Our target was isopentenyl-diphosphate Delta-isomerase, the enzyme that interconverts the two five-carbon building blocks of isoprenoids. The site was a mixed surface of helices, strands and loops, with hydrophobic side chains set among charges of both signs.

Here is the target: MLYHYFMSDSSELLDIVDKNDNVIGKDSKENKFKKEFITRNVAIFILDNDNKLLITKRSSKKISFPNRYDLAACGNVKSGETYHEAVKREVNEELGIDCKVELLNKIYNKFKENGKNIKYFTAIFLGKYSGKVILNDELVELKKLTLSQIDSLIKKNKNEFTPGFINDYRQVKDQLINASH

And here is the starting design, a 92-residue minibinder: MEALKRFLDQAIKNLEENPDFKMEDEDGYVVKQGEALKFVREARKNPEEVSPEQKFGLFQIAEQMEANPELYSEESMEAIREFIEDYREELQ

Here is the predicted structure of the unmutated complex.
Amino acid sequence: MLYHYFMSDSSELLDIVDKNDNVIGKDSKENKFKKEFITRNVAIFILDNDNKLLITKRSSKKISFPNRYDLAACGNVKSGETYHEAVKREVNEELGIDCKVELLNKIYNKFKENGKNIKYFTAIFLGKYSGKVILNDELVELKKLTLSQIDSLIKKNKNEFTPGFINDYRQVKDQLINASH
Amino acid sequence: MEALKRFLDQAIKNLEENPDFKMEDEDGYVVKQGEALKFVREARKNPEEVSPEQKFGLFQIAEQMEANPELYSEESMEAIREFIEDYREELQ
């Protein structure tokens, strides 16, 4: 098996934004935890023709959130990328697909970690796709669930999902319901 | 195998002593001290059965440690660098 490890270059440049999501500079990815600057992230929910959401299940061998359900694709917005460019890149890299994407919402996230603030915007997108998916990461498994099934799993135990999934899903759930007609 | 076991022993010791440890993994998630420690301890239980996926996670931890050499003893840094070197050779 040939691994294509995505090795994050800690010197990779990210755009730094203000609280209104205006680009005000750039800095290295390495400085993200040291300087508490605000970065940009994308996330996407993908519905198929049967109105099932494409999600992943993380293997037991992941460092973070093993065995939990997660979004189909998400990731950092690179310096010089728009949110739209970043989400299309992430969908292609993670799922091997190209689909039309629609912005549903953009949210601001802030939480404290060891006395430091971690801050970022997440632009949450909708995609529609029913074709073949080629997962880039062998440590995740593709799943397809209806919104009703997802709600039932969350009600039973929300820790079956990553916190990011829960946060983003709750922000756009009504829009996903409307799109699943 | 010896480099892996040596790294695992040093990583456990150093993670136990560093509650402020954190890194960003390949998926962009923040990994904290407790999560890293649990991951390393799991690998240490059966080093001969460590999967390529677990080795990749261990490599990311080792790289974070190597990027902050002032936090670790010379003995620890030797084990860290040896593991990183061995891992990179396996990828070729």
């Amino acid at each position: 098996m040939l691994y294509h490890y995505f090795m994050s270059d800690s010197s990779e440049l990210l755009d730094i934004v203000d609280k209104n999501d205006n680009v005000i500079g750039k800095d290295s990815k390495e400085n993200k935890f040291k300087k508490e600057f605000i970065t940009r992230n994308v996330a996407i929910f993908i519905l198929d023709n049967d109105n099932k959401l494409l999600i992943t299940k993380r293997s037991s061998k992941k460092i973070s959130f093993p065995n939990r359900y997660d979004l189909a694709a998400c990731g950092n917005v690179k310096s010089g990328e728009t949110y739209h460019e970043a989400v299309k890149r992430e969908v292609n890299e993670e799922l091997g697909i190209d689909c039309k994407v629609e912005l549903l919402n953009k949210i601001y996230n802030k939480f404290k970690e060891n006395g430091k603030n971690i801050k970022y915007f997440t632009a949450i997108f909708l995609g529609k796709y029913s074709g073949k998916v080629i997962l880039n990461d062998e440590l995740v498994e593709l799943k397809k669930l209806t919104l009703s099934q997802i709600d039932s799993l969350i009600k039973k135990n929300k820790n079956e999902f990553t916190p990011g999934f829960i946060n983003d899903y709750r922000q756009v759930k009504d829009q996903l319901i409307n799109a699943s007609h | 195998m010896e480099a892996l076991k040596r790294f695992l022993d040093q990583a456990i010791k150093n993670l136990e002593e560093n509650p402020d440890f954190k890194m960003e993994d390949e998926d962009g998630y923040v990994v904290k001290q407790g999560e890293a420690l649990k991951f390393v301890r799991e690998a240490r239980k059966n080093p001969e059965e460590v999967s390529p996926e677990q080795k990749f996670g261990l490599f990311q931890i080792a790289e974070q440690m190597e990027a902050n050499p002032e936090l670790y003893s010379e003995e620890s840094m030797e084990a860290i660098r040896e593991f990183i070197e061995d891992y990179r050779e396996e990828l070729q």

All the structures and binding effects were computed, and only experiments could confirm them.

At the start, two binder strands lay against target F33, I63 and their neighbours, with binder Y29 resting on target R58, S64 and F65. The acidic loop between those strands paired with target R58 and K62, while the binder's helices added further contacts. Each mutant was made from, and compared with, the best design so far, which I'll call the incumbent.

## Mutant 1: D20L

We begin with D20L, whose predicted effect was negative. This aspartate sat in a binder loop and only grazed target N114. With leucine there, the binder could not be placed reliably, so the contacts offered no explanation.

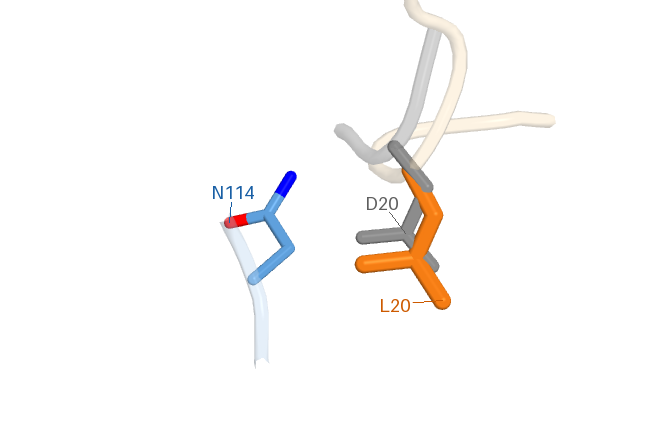
D20L is shown beside target N114, with the old side chain gray, the new one orange and the target blue. Throughout, dashed lines are the polar contacts of just the one model drawn; the text goes by what most predictions agree on, which may be fewer bonds.

## Mutant 2: F56L

F56L, in the binder's third helix, was expected to give a weaker binder. The phenylalanine had rested against target M7. Leucine is also hydrophobic but lacks the broad ring, which may have mattered, although there was no dependable pose in which to check.

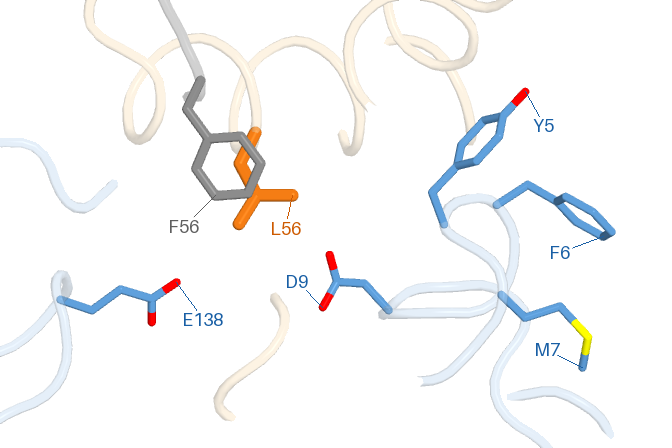
F56L is shown with target Y5, F6, M7, D9 and E138.

## Mutant 3: F39W

For F39W, in the second helix, the prediction was negative too. Binder F39 had lain against the target loop at K62 and I63. Perhaps tryptophan was too bulky for that spot, but the mutant's placement was uncertain.

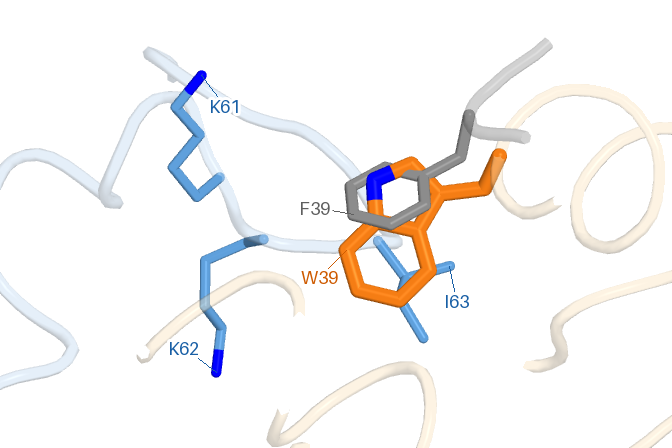
F39W appears beside target K61, K62 and I63.

## Mutant 4: D20Y and D27E

Together, D20Y and D27E were expected to weaken binding. Binder D20 had brushed target N114, while D27, in the loop between the strands, had formed salt bridges with target R58 and K62. Glutamate kept the charge on a longer arm, but no trustworthy pose emerged, and I can't divide the blame.

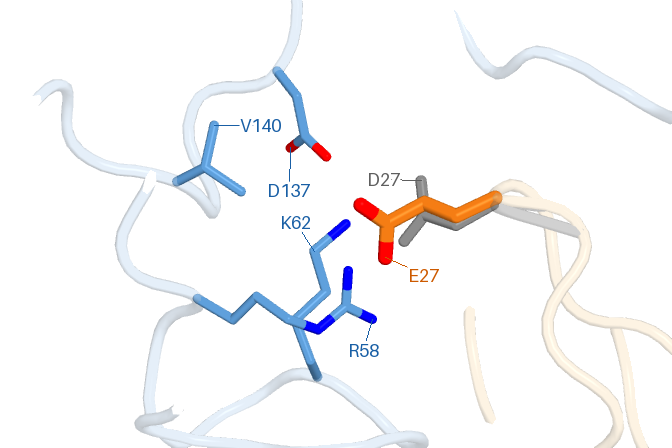
D27E, laid onto the earlier design's pose, is shown with target R58, K62, D137 and V140.

## Mutant 5: D27K

What about reversing that charge? D27K left predicted binding essentially unchanged. The lysine traded the bridges to target R58 and K62 for bridges to target D70 and E94, and also touched the target's C74 and hydrogen-bonded to its L71 backbone. Meanwhile, binder D25 picked up target R58. Apparently this region had partners for either charge. The starting design remained the incumbent.

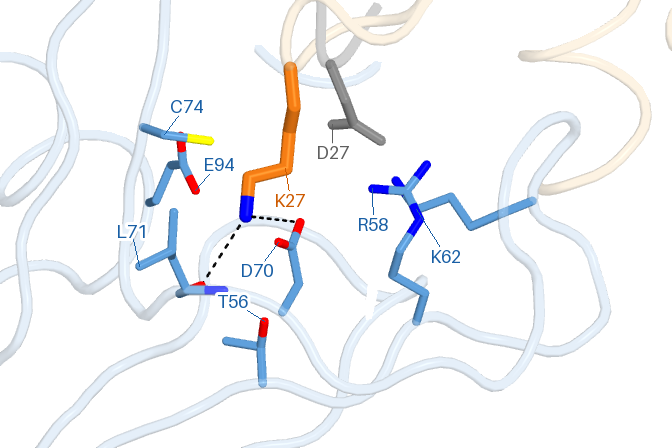
D27K is shown among target R58, K62, D70, L71, C74 and E94.

## Mutant 6: E24I and S51E

The mutant carrying E24I and S51E was expected to be a far stronger binder. On the first strand, binder E24 had bridged to target K32 and leaned on target F33. Isoleucine gave up the bridge and nestled against both, plausibly suiting the aromatic ring and the lysine's hydrocarbon stem. Binder loop position 51 only skimmed target K61, before and after.

Elsewhere, binder D25 gained a backbone hydrogen bond to target N76, and binder F59 met target S10. The contacts pointed toward I24, but neither substitution was tested alone. Both went into the new incumbent.

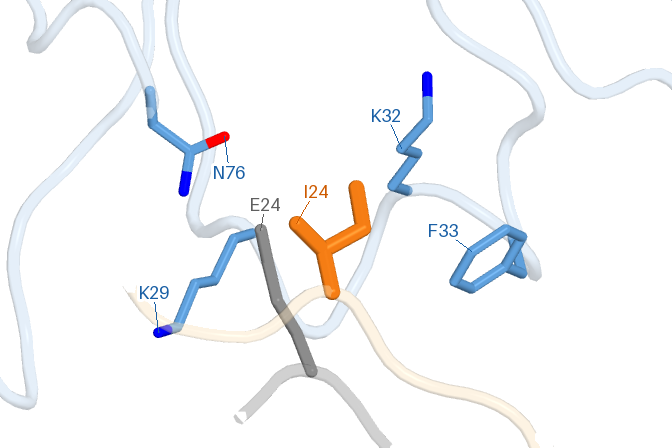
E24I is shown with target K29, K32, F33 and N76.

## Mutant 7: Y87R

Y87R, in the fourth helix, had a negative predicted effect. The tyrosine had scarcely reached target F6, whereas arginine settled against target Y3. But the binder shifted, losing first-strand contacts with target K32, F33 and N76. Those losses probably outweighed the gains, which included a hydrogen bond from binder Y29 to the target's G164 backbone.

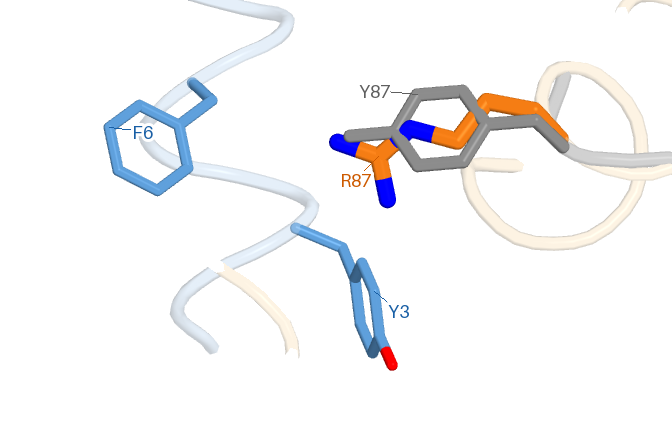
Y87R is shown near target Y3 and F6, with the old binder laid onto the new pose.

## Mutant 8: D25T and F59S

With D25T and F59S, a much weaker binder was expected. Binder D25 had hydrogen-bonded to target S64 and N76, while threonine made only glancing contact with target I63 and S64. In the third helix, shrinking F59 to serine removed its packing against target S10. The pose moved as well, and either substitution could have been responsible.

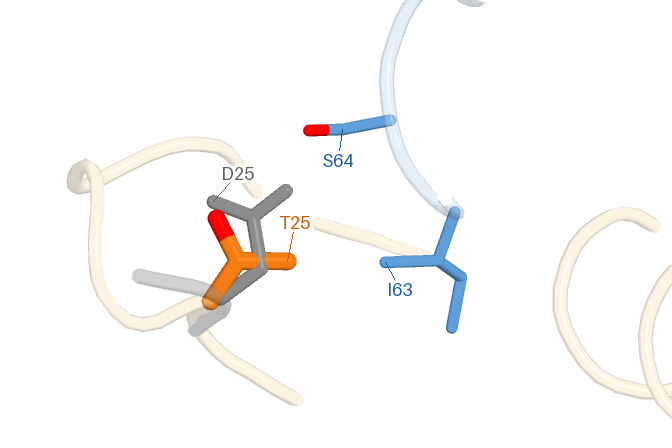
D25T is shown by target I63 and S64, with the old binder laid onto the new pose.

## Mutant 9: E35Q

Next came E35Q, in the second helix, and the predicted effect was positive. The glutamate had hardly touched target I63, and glutamine stayed on the fringe of target I63, S64 and F65. The gains lay elsewhere: binder Y29 packed against target D70 and T162, and binder E51 bridged to target K61. Removing a charge beside this partly hydrophobic loop may have let the interface settle. This mutant became the incumbent.

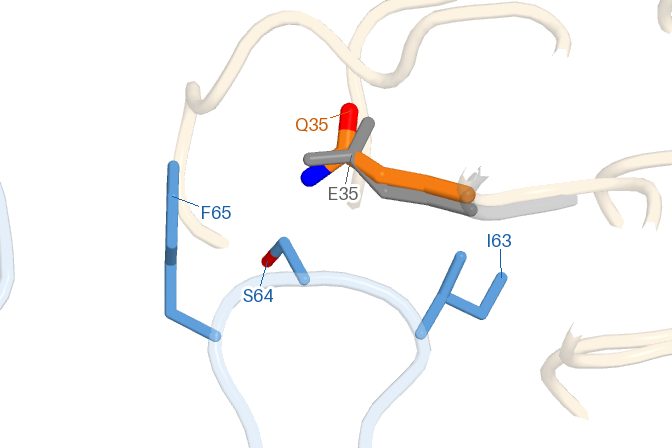
E35Q appears alongside target I63, S64 and F65.

## Mutant 10: E26V and G57V

The predicted effect of E26V with G57V was strongly negative. In the binder's acidic loop, valine could not keep the salt bridge to target K62. In the third helix, V57 pressed on target I63, which glycine had hardly reached. The binder shifted and lost contacts with target K29, F33 and N114, perhaps through the missing charge, the added bulk, or both.

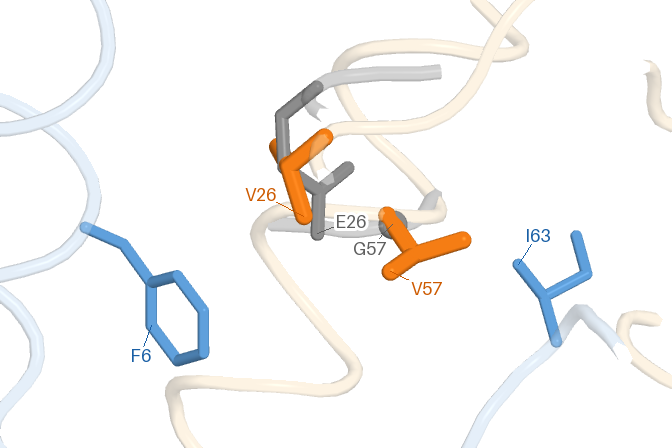
E26V and G57V are shown with target F6 and I63, with the old binder laid onto the new pose.

## Mutant 11: D27N and F56I

Combining D27N and F56I was expected to make a far weaker binder. Neutral N27 hydrogen-bonded to target R58 and touched target C74, but the position's salt bridges were gone. Binder F56, by then resting on target F6, became an isoleucine with no lasting contact. Either loss was a plausible cause.

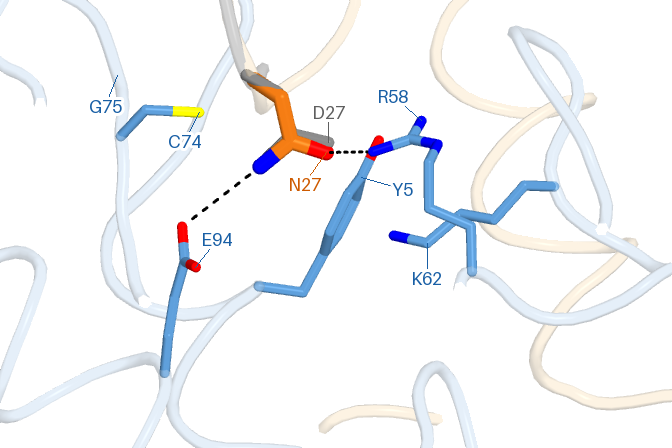
D27N is shown among target R58, K62, C74, G75 and E94.

## Mutant 12: F56E and E63D

F56E and E63D, both in the third helix, drew a negative prediction. Binder position 56 exchanged aromatic packing on target F6 for a negative charge near target E138. At binder position 63, the shorter aspartate lost the hydrogen bonds to target S10 yet stayed near the like-charged target E30. Both changes looked unfavourable, though their effects could not be separated.

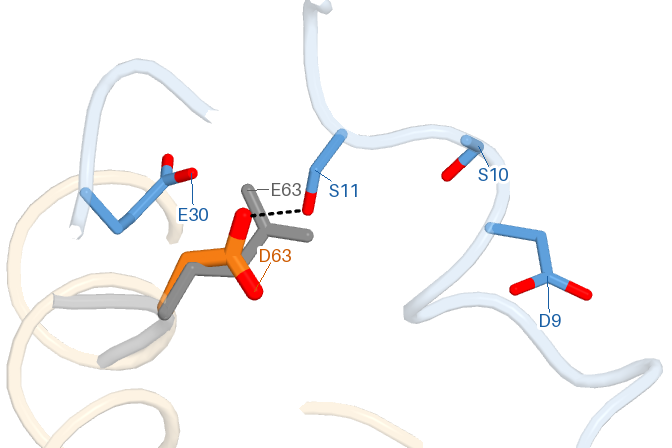
E63D is shown with target D9, S10, S11 and E30.

## Mutant 13: K32Y

K32Y, on the binder's second strand, had a large negative predicted effect. The lysine had lain along target E113 and formed a salt bridge with it. Tyrosine found no steady partner, the pose changed, and hydrogen bonds to target N76 and N114 disappeared. That suggested the charge pair had helped hold the strands in place.

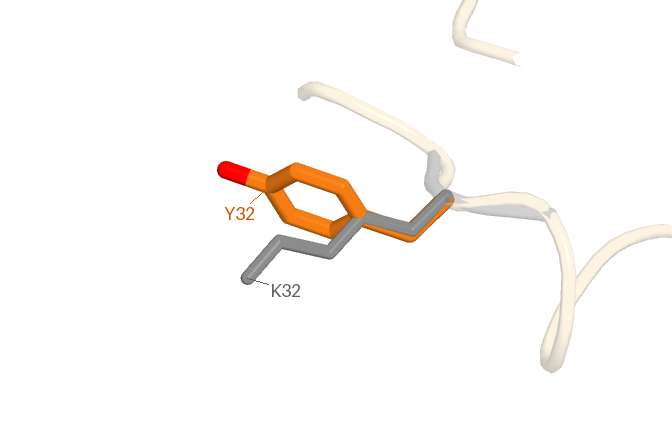
The binder's K32Y is shown with the old binder laid onto the new pose and no target residue near enough to draw.

## Mutant 14: K22M

On the first strand, K22M was expected to yield a stronger binder. Lysine had packed only against target F33, while methionine also reached target E113, N114 and K116. A flexible, uncharged chain probably fitted better between the ring and the target's own lysine. Despite some lost packing by binder I24 and Y29, this became the incumbent.

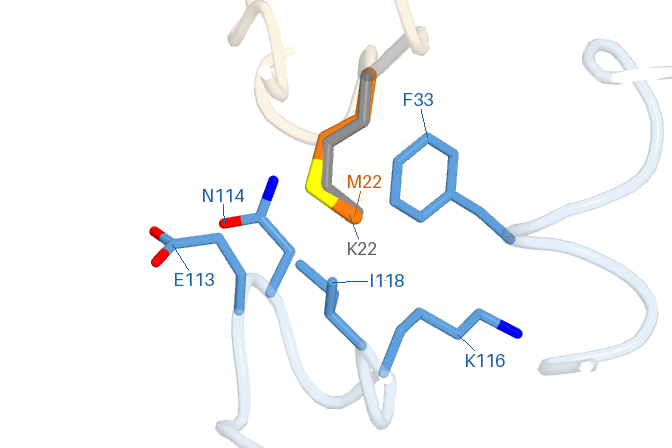
K22M is shown with target F33, E113, N114, K116 and I118.

## Mutant 15: M23S

Next door, M23S was predicted to weaken binding. Binder M23 had made only light contact with target F33 and I63, and serine just brushed that F33. Binder V30 lost target I118, while binder I24 regained target K29. These small changes did not clearly explain the result.

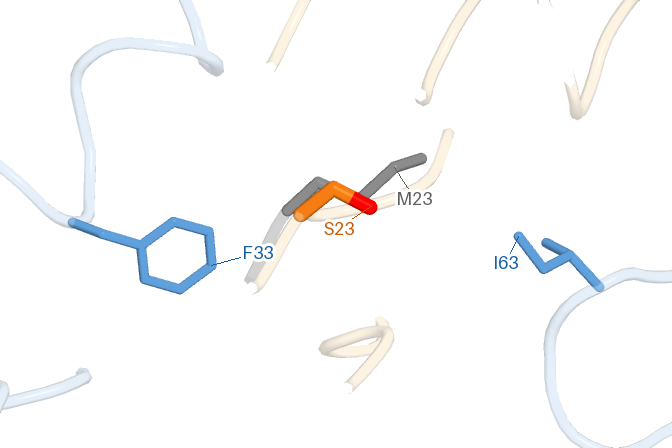
M23S appears beside target F33 and I63.

## What this target wanted

The best design was mutant 14, carrying K22M, E24I, E35Q and S51E. It was expected to be a far stronger binder than the start, and its interface was modelled with confidence.

Here is its sequence: MEALKRFLDQAIKNLEENPDFMMIDEDGYVVKQGQALKFVREARKNPEEVEPEQKFGLFQIAEQMEANPELYSEESMEAIREFIEDYREELQ

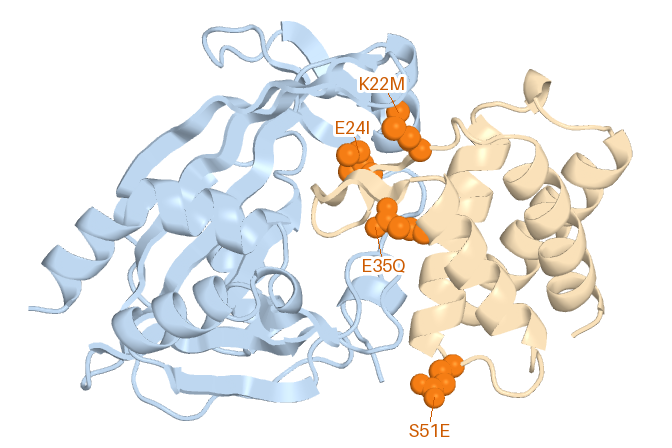
The whole final complex is shown with the target pale blue, the binder pale orange and the side chains that differ from the start as orange spheres.

So what should you take home? The predictions favored hydrophobic side chains around target F33, supplied by binder M22, I24 and V30, with methionine over serine at position 23. They favored lysine at binder position 32, facing target E113, and neutral glutamine over glutamate at binder position 35. Binder Y29 made extensive contacts but was never varied.

In and beside the binder's loop, the favored design kept D25 for hydrogen bonding and E26 and D27 for salt bridges, although lysine served about equally at position 27. In the binder's helices, it kept phenylalanines at 39 and 56, with F59 and E63 reaching target S10. The evidence for binder positions 24, 25, 26, 51, 59 and 63 came only from paired substitutions, so hold it more loosely.

Finally, the predictions argued against swapping binder D20 for a hydrophobic residue, enlarging F39, removing the ring of F56, or gaining a peripheral contact at the cost of unseating the strands.